Biochemist: The target is a four helix bundle protein from an unclassified Microcoleus, or possibly one domain of it: MSHREQYIWQRGIYLCQLCYELTKSFHPSELYGITSQIRCASVSIPANIAEGYGRVTRQEYIRYLRIALGSLRELDTHLVISEKVGFAAL

The starting minibinder is: DDDEDDEEEEEEFRRALFKFLKIVVRRFSLFLKLLLIINSSDGDDDEEDLEESLEELEEEFEESLEEFMEEFMEANGEEEEEQ

Predicted starting complex, target first:
């Protein structure tokens, strides 16, 4: 695992930690709603980065990076929705 | 009025965290897009420029994280003394 790949994995872990911290302030009624969606997407990012590191081919590595990128785009949408609806202020 | 100050501090933290998370997600997305391009390319000269861009993003990300953590610690420091 290259130095850069370790770096992005560690930052994915930090992103996940921040997402969990944010959603602690969300209303409990969202536990199985947007809170779960944000947390699931955030965990998927470092998990797929790590899965890509275990692969021997670039094509397999690219596949897992694309999955992680898809989770990032999903997470971005969840954050925008949460801000506009005000889930933290409920 | 003191109850309003406590609510404002929590709101400021949540706003700061939302703002920071949106920046992190965007920068992380750009980082992964650059990695995908590098790994999909045939190793032409543009790859060196993309590698330099990745290094710059790494530095900017670390600076942004440090700034956020300092702001977070500064806000919590006053709350800790009120015990």
């Amino acid at each position: 695992m290259s130095h850069r790949e370790q770096y992005i994995w560690q930052r994915g872990i930090y992103l996940c930690q921040l997402c969990y911290e944010l959603t602690k302030s969300f209303h409990p009624s969202e536990l199985y709603g947007i809170t779960s969606q944000i947390r699931c997407a955030s965990v998927s990012i470092p998990a797929n980065i790590a899965e890509g590191y275990g692969r021997v081919t670039r094509q397999e590595y690219i596949r897992y990076l694309r999955i992680a990128l898809g989770s990032l785009r999903e997470l971005d949408t969840h954050l925008v929705i949460s801000e506009k609806v005000g889930f933290a202020a409920l | 009025d003191d109850d309003e100050d406590d609510e404002e501090e929590e709101e400021e933290f949540r706003r700061a965290l939302f703002k920071f998370l949106k920046i992190v997600v965007r920068r992380f997305s750009l980082f992964l897009k650059l990695l995908l391009i590098i790994n999909s390319s045939d190793g032409d000269d543009d790859e060196e420029d993309l590698e330099e861009s990745l290094e710059e993003l790494e530095e900017e990300f670390e600076e942004s994280l440090e700034e956020f953590m300092e702001e977070f610690m500064e806000a919590n420091g006053e709350e800790e003394e009120e015990q």

Structural biologist: Every structure and binding effect we discuss is computed, and none is measured.

Biochemist: Is the K22S/E58K mutant a better binder than the starting design?

Structural biologist: No, they're predicted to be on par. Binder Lys22, in the first helix, loses its salt bridge to target Glu83. Position 58, in the second, loses a salt bridge to target Arg4 and a backbone hydrogen bond to Tyr7, though it still touches that tyrosine. Those links seem dispensable here.

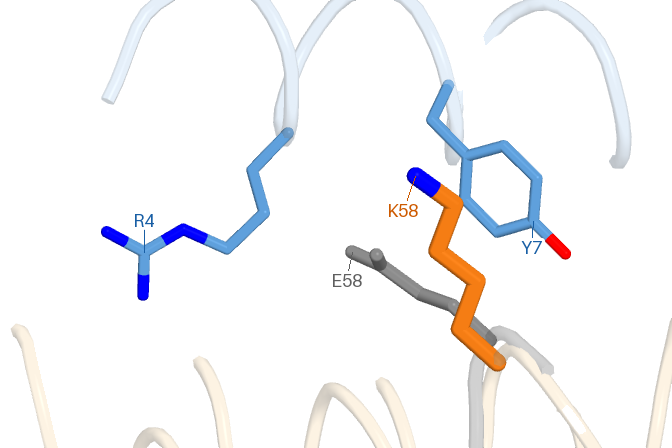
E58K beside target Arg4 and Tyr7, with the old side chain gray, the new one orange and target residues blue. In every panel, a dashed line is a polar contact in that particular model; some don't hold up in repeat predictions, and the text doesn't count them.

Biochemist: Is V25R/L35F/L36K harmful or helpful?

Structural biologist: Very harmful, the predictions suggest, with no reliable bound arrangement. Binder Val25 sits against target Leu72, Leu75 and Asp76, Leu35 against Ile8, and Leu36 against Ile62, Leu65 and Arg66. Adding charge and bulk to this largely greasy surface may spoil the fit, but I can't single out one substitution.

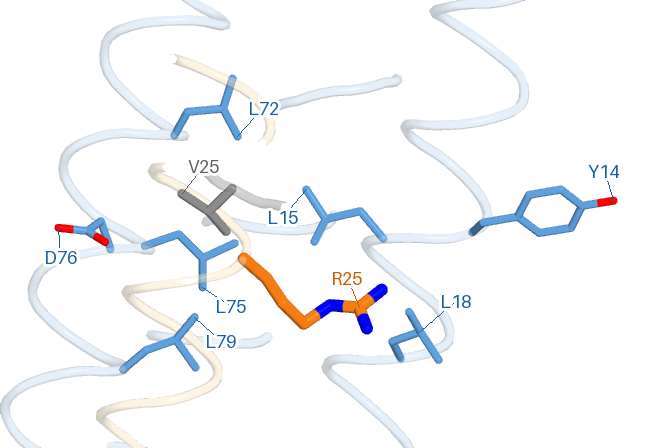
V25R laid onto the earlier pose, near target Leu72, Leu75 and Asp76.

Biochemist: Does N39L/E58M/F68Y weaken binding?

Structural biologist: It's predicted to strengthen it, in fact, and becomes the working design. Binder Leu39 keeps asparagine's contacts with target Tyr61 and Ile62 and adds a backbone hydrogen bond to Arg58. Met58 gives up glutamate's polar links but stays against target Tyr7. Binder residue 68 goes from grazing target Leu18 to having no consistent partner. Nonpolar side chains may suit those aromatic and aliphatic neighbors, though the credit is shared.

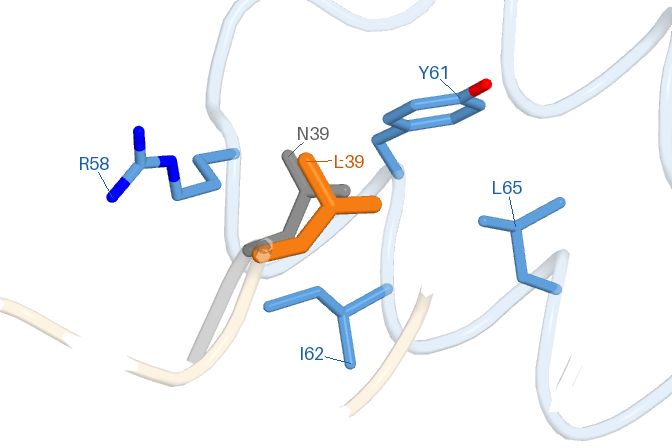
N39L with target Arg58, Tyr61, Ile62 and Leu65.

Biochemist: How would binding shift with F31I?

Structural biologist: It would probably strengthen, so Ile31 joins the working design. Both side chains touch target Ile8, but binder Phe28, a helical turn away, regains a contact with target Ile49 that the previous mutant lost. Perhaps the smaller isoleucine lets that ring settle in.

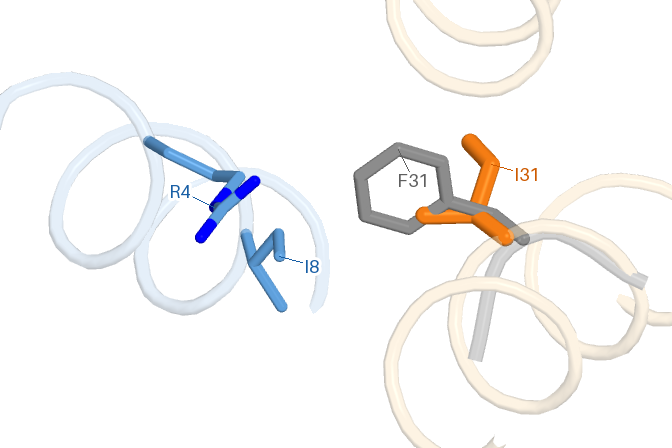
F31I with target Arg4 and Ile8.

Biochemist: Tell me plainly whether L17I/R26P/F28L/L39H helps or harms.

Structural biologist: It harms predicted binding. Binder Phe28 fills a pocket lined by target Ile8, Arg11, Gly12, Ile45, Ile49 and Leu72; leucine reaches only Arg11 and Leu72. Pro26 removes a salt bridge to target Asp76 and may distort the helix. Ile17 and His39 keep most of the old contacts, so I suspect the underfilled pocket and the proline.

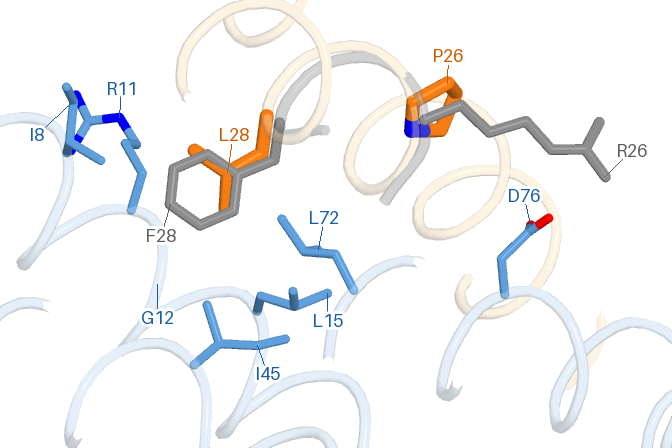
F28L and R26P with target residues including Ile8, Ile45, Leu72 and Asp76.

Biochemist: What does F18Y/L35H/E62K/L65A do to binding?

Structural biologist: Nothing notable is predicted, and the working design stays. Binder Tyr18 remains against target Leu22 and Glu83, while His35 moves from target Leu65 to Arg4 and Ile8. Lys62 loses glutamate's hydrogen bond to target Tyr7 and salt bridge to Arg11, and Ala65 still reaches target Tyr14. Gains and losses may cancel.

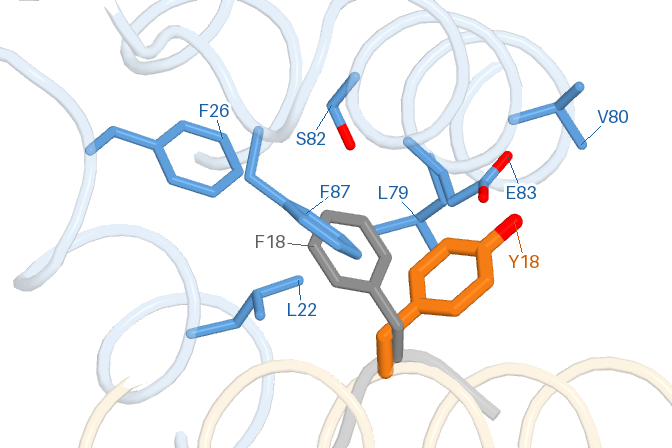
F18Y with target residues including Leu22, Leu79, Glu83 and Phe87.

Biochemist: Does L36F/S40L/E62R/L65V make a better binder than the working design?

Structural biologist: No, a poorer one is predicted. Binder Phe36 trades target Leu65 for Leu69, and Leu40 rests on target Ile62, which serine only brushed. Arg62 forfeits glutamate's polar links, and Val65 scarcely reaches target Tyr14. Crowding around target Ile62 is one possibility; charge reversal alone is less persuasive, since the mutant with Lys62 holds steady.

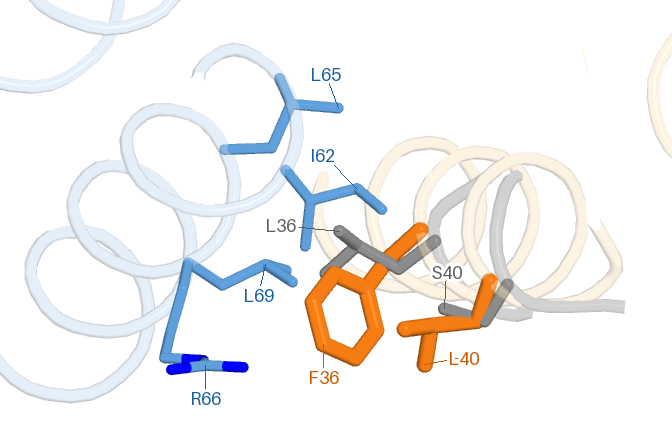
L36F and S40L with target Ile62, Leu65, Arg66 and Leu69.

Biochemist: Is R14A harmful or helpful?

Structural biologist: Neither, by the predictions, so arginine stays. Binder Arg14 lies against target Ser25, while alanine only skims Leu22, Ser25 and Ala88. The long side chain seems to contribute little at this edge.

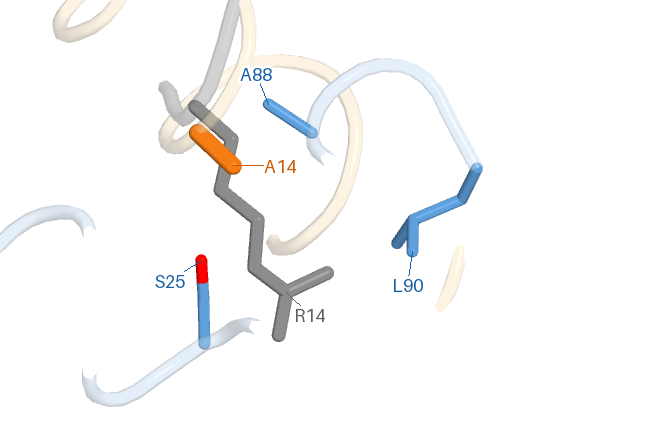
R14A with target Ser25, Ala88 and Leu90.

Biochemist: Would R14G/L39V/E62D make it a weaker binder?

Structural biologist: Just an equivalent one in the model, and it isn't kept. Binder Gly14 loses target Ser25. Val39 drops the backbone hydrogen bond but still meets target Arg58, Tyr61 and Ile62, and Asp62 preserves the links to target Tyr7 and Arg11. Shorter side chains of similar chemistry seem adequate at both sites.

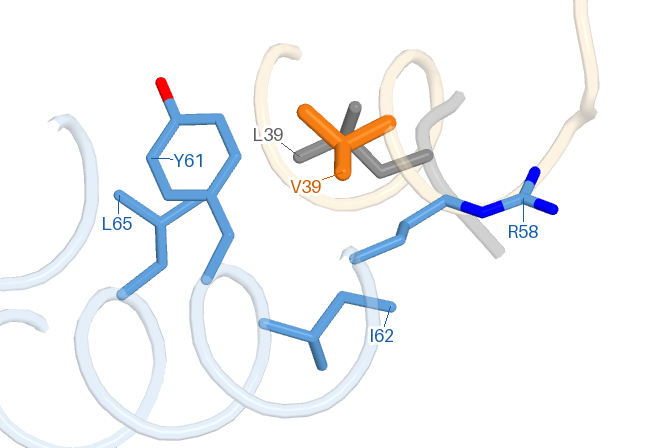
L39V with target Arg58, Tyr61, Ile62 and Leu65.

Biochemist: How would binding shift if the binder took on K22R/L36F/L65F?

Structural biologist: It would likely weaken. Binder Arg22 keeps lysine's contacts with target Leu79 and Glu83, and Phe65 stays against target Tyr14. Phe36 again swaps target Leu65 for Leu69, while binder Leu32 loses target Ala68 and binder Arg26 loses its bridge to Asp76. Both mutants carrying Phe36 fare worse, which makes its bulk a suspect, although it never appears alone.

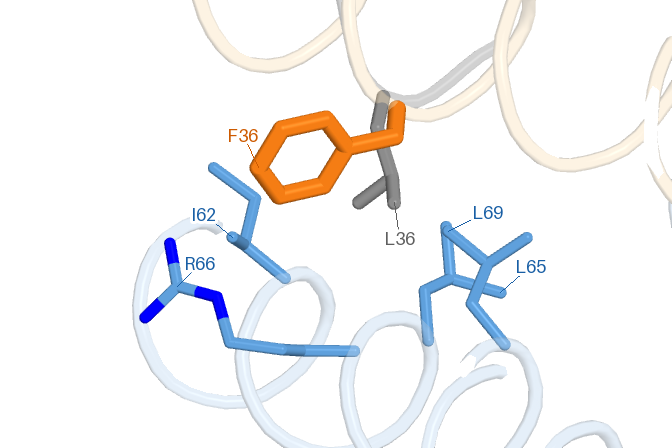
L36F with target Ile62, Leu65, Arg66 and Leu69.

Biochemist: Does F13L/K22R/L36N/E51Y help or harm?

Structural biologist: It's predicted to help, and becomes the working design. Binder Arg22 now pairs with target Asp76 instead of Glu83, as binder Arg26 lets go of that aspartate. Tyr51 lies against target Arg4, whose salt bridge passes from binder Glu51 to Glu55. Asn36 only brushes the patch leucine covered, and position 13 has no consistent target contact either way. An aromatic ring can suit arginine's flat charged group, but no substitution is isolated.

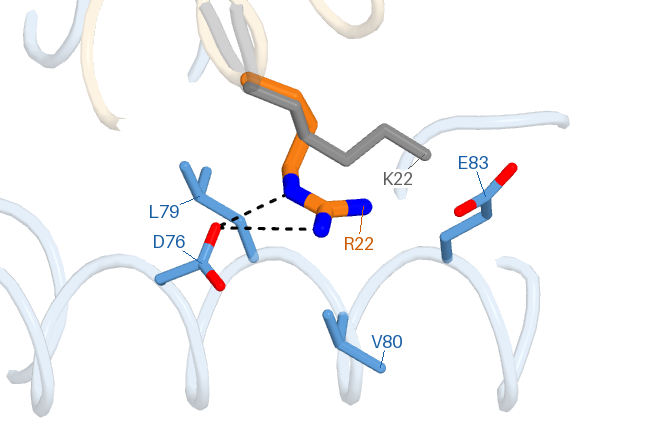
K22R with target Asp76, Leu79, Val80 and Glu83.

Biochemist: What does E11N/F18R do?

Structural biologist: Predicted binding holds steady, so neither is kept. Binder residue 11 loses touch with target Ala89. Arg18 keeps phenylalanine's contacts with target Leu22, Leu79 and Glu83, loses Ala88 and hydrogen-bonds to Ser82. Its long nonpolar stem may stand in for the ring.

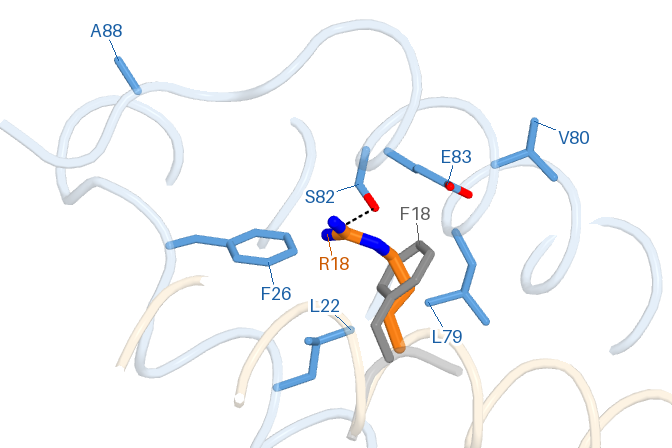
F18R with target residues including Leu22, Leu79, Ser82 and Glu83.

Biochemist: Is the E11A/F28Q/L32V/L65V mutant the better binder?

Structural biologist: No, it's predicted to be far poorer, and the complex can't be placed with confidence. Binder Phe28 fills its pocket, and Leu32 beside it meets target Ile49, Leu69 and Leu72. Making one polar and shortening the other could undermine the hydrophobic center. Binder Glu11 and Leu65 lie further out, by target Ala89 and by Arg11 and Tyr14, respectively.

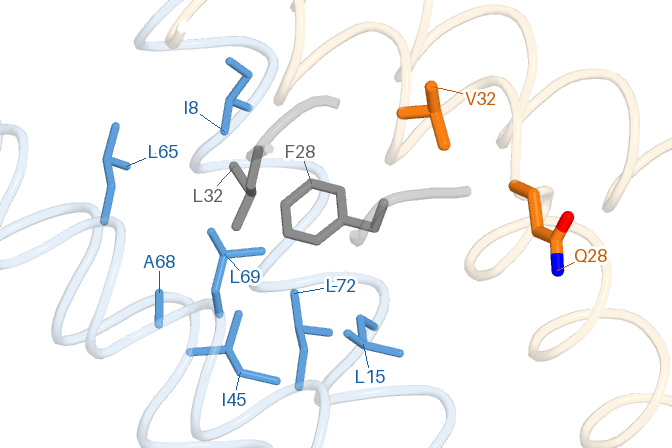
F28Q and L32V laid onto the earlier pose, near target Ile8, Ile45, Leu69 and Leu72.

Biochemist: Is R14L/V25K/F61I/E62K helpful or harmful?

Structural biologist: Severely harmful, the model suggests, again without a trustworthy complex. The substitutions remove side chains that meet target Ser25 and the Ala88 loop, Leu75 and Asp76, and Arg11 and Tyr7. Mutants changing binder Arg14 or carrying Lys62 have held steady, whereas both with a positive charge at 25 collapse. I suspect that charge, though losing binder Phe61 from target Arg11 could matter too.

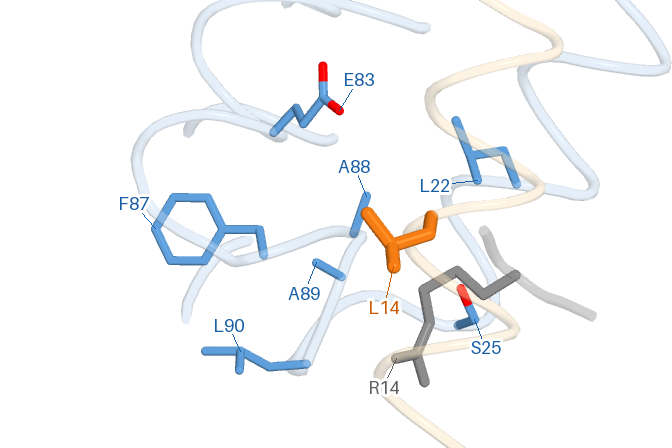
R14L laid onto the earlier pose, near target Ser25, Ala88 and Leu90.

Biochemist: Does E11A/L65V weaken the binder?

Structural biologist: No, it's predicted to bind more strongly and becomes the working design. Binder Ala11 gives up target Ala89, and Val65 keeps target Tyr14 but loses Arg11. Elsewhere, binder Leu17 gains target Leu18 and binder Phe20 gains Tyr14; the substituted residues' own contacts don't explain the improvement. This also points to F28Q/L32V as the trouble when all four are combined.

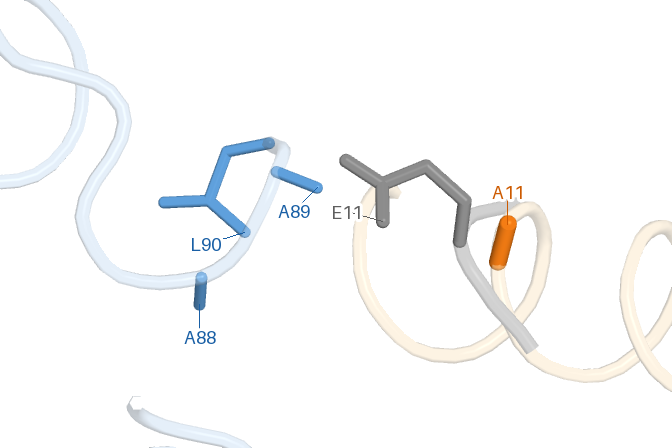
E11A with target Ala88, Ala89 and Leu90.

Biochemist: How would binding shift with F28Q alone?

Structural biologist: It would likely weaken. Binder Gln28 hydrogen-bonds to the backbone of target Ile8 and touches Arg11 and Leu72, but loses Gly12, Ile45 and Ile49. The hydrogen bond apparently can't repay the lost nonpolar burial. The drop is milder than with L32V included, suggesting binder Leu32 matters too.

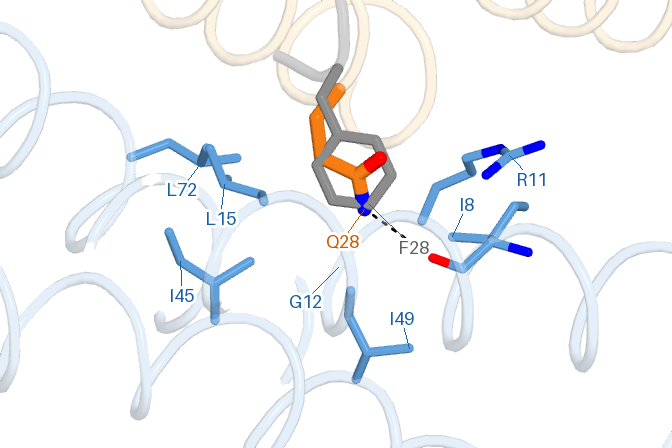
F28Q with target residues including Ile8, Arg11, Ile45, Ile49 and Leu72.

Biochemist: Plainly, does F28Q/N36I help or harm?

Structural biologist: It harms predicted binding. Binder Ile36 makes firmer contact with target Leu65 and Arg66 than asparagine does, but Gln28 retains only Leu72 and the backbone bond to Ile8. Better contact at 36 doesn't appear to make up for the vacated pocket.

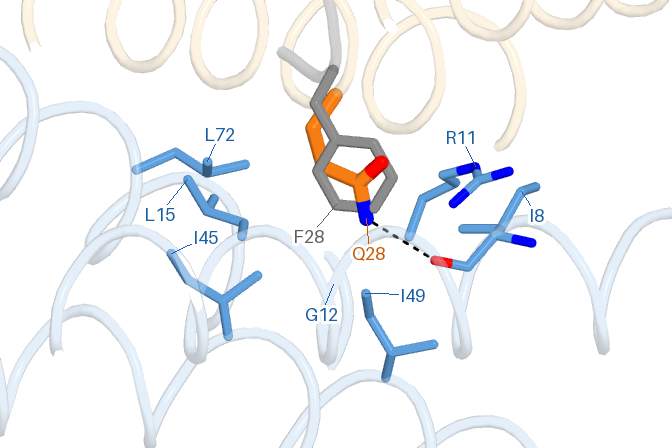
F28Q in the F28Q/N36I mutant, with target residues including Ile8, Ile45, Ile49 and Leu72.

Biochemist: Which design is best overall?

Structural biologist: The one carrying E11A/F13L/K22R/F31I/L36N/N39L/E51Y/E58M/L65V/F68Y. It has a confidently modelled interface and is predicted to bind far better than the start: DDDEDDEEEEAELRRALFKFLRIVVRRFSLILKLLNIILSSDGDDDEEDLYESLEELMEEFEESVEEYMEEFMEANGEEEEEQ

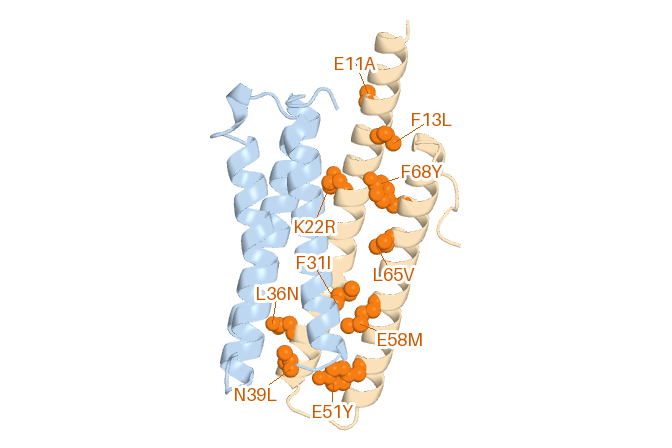
The final complex, with the target pale blue, the binder pale orange and side chains that differ from the start as orange spheres.

Biochemist: So what does this target want from a binder?

Structural biologist: The predictions favor a nonpolar stripe along the binder's first helix. Phe28 fills the pocket around target Ile8, Ile45 and Ile49, flanked by Leu32 and a small, uncharged Val25. Isoleucine beats phenylalanine at 31. Leu17, Phe20, Leu21 and Val24 cover the surface around target Leu18, and leucine or valine at 39 meets target Tyr61 and Ile62.

Around that stripe, the favored design pairs binder Arg22 with target Asp76. Its second helix sets Tyr51, Glu55 and Met58 by target Arg4, Phe61 and Glu62 by Arg11, and Val65 by Tyr14. Individual salt bridges seem negotiable, and binder positions 14 and 18 tolerate change.

Above all, the predictions argue against a smaller or polar residue at binder position 28. With less certainty, because these come only in combinations, they also disfavor positive charge at 25, proline at 26, a shorter side chain at 32 and phenylalanine at 36.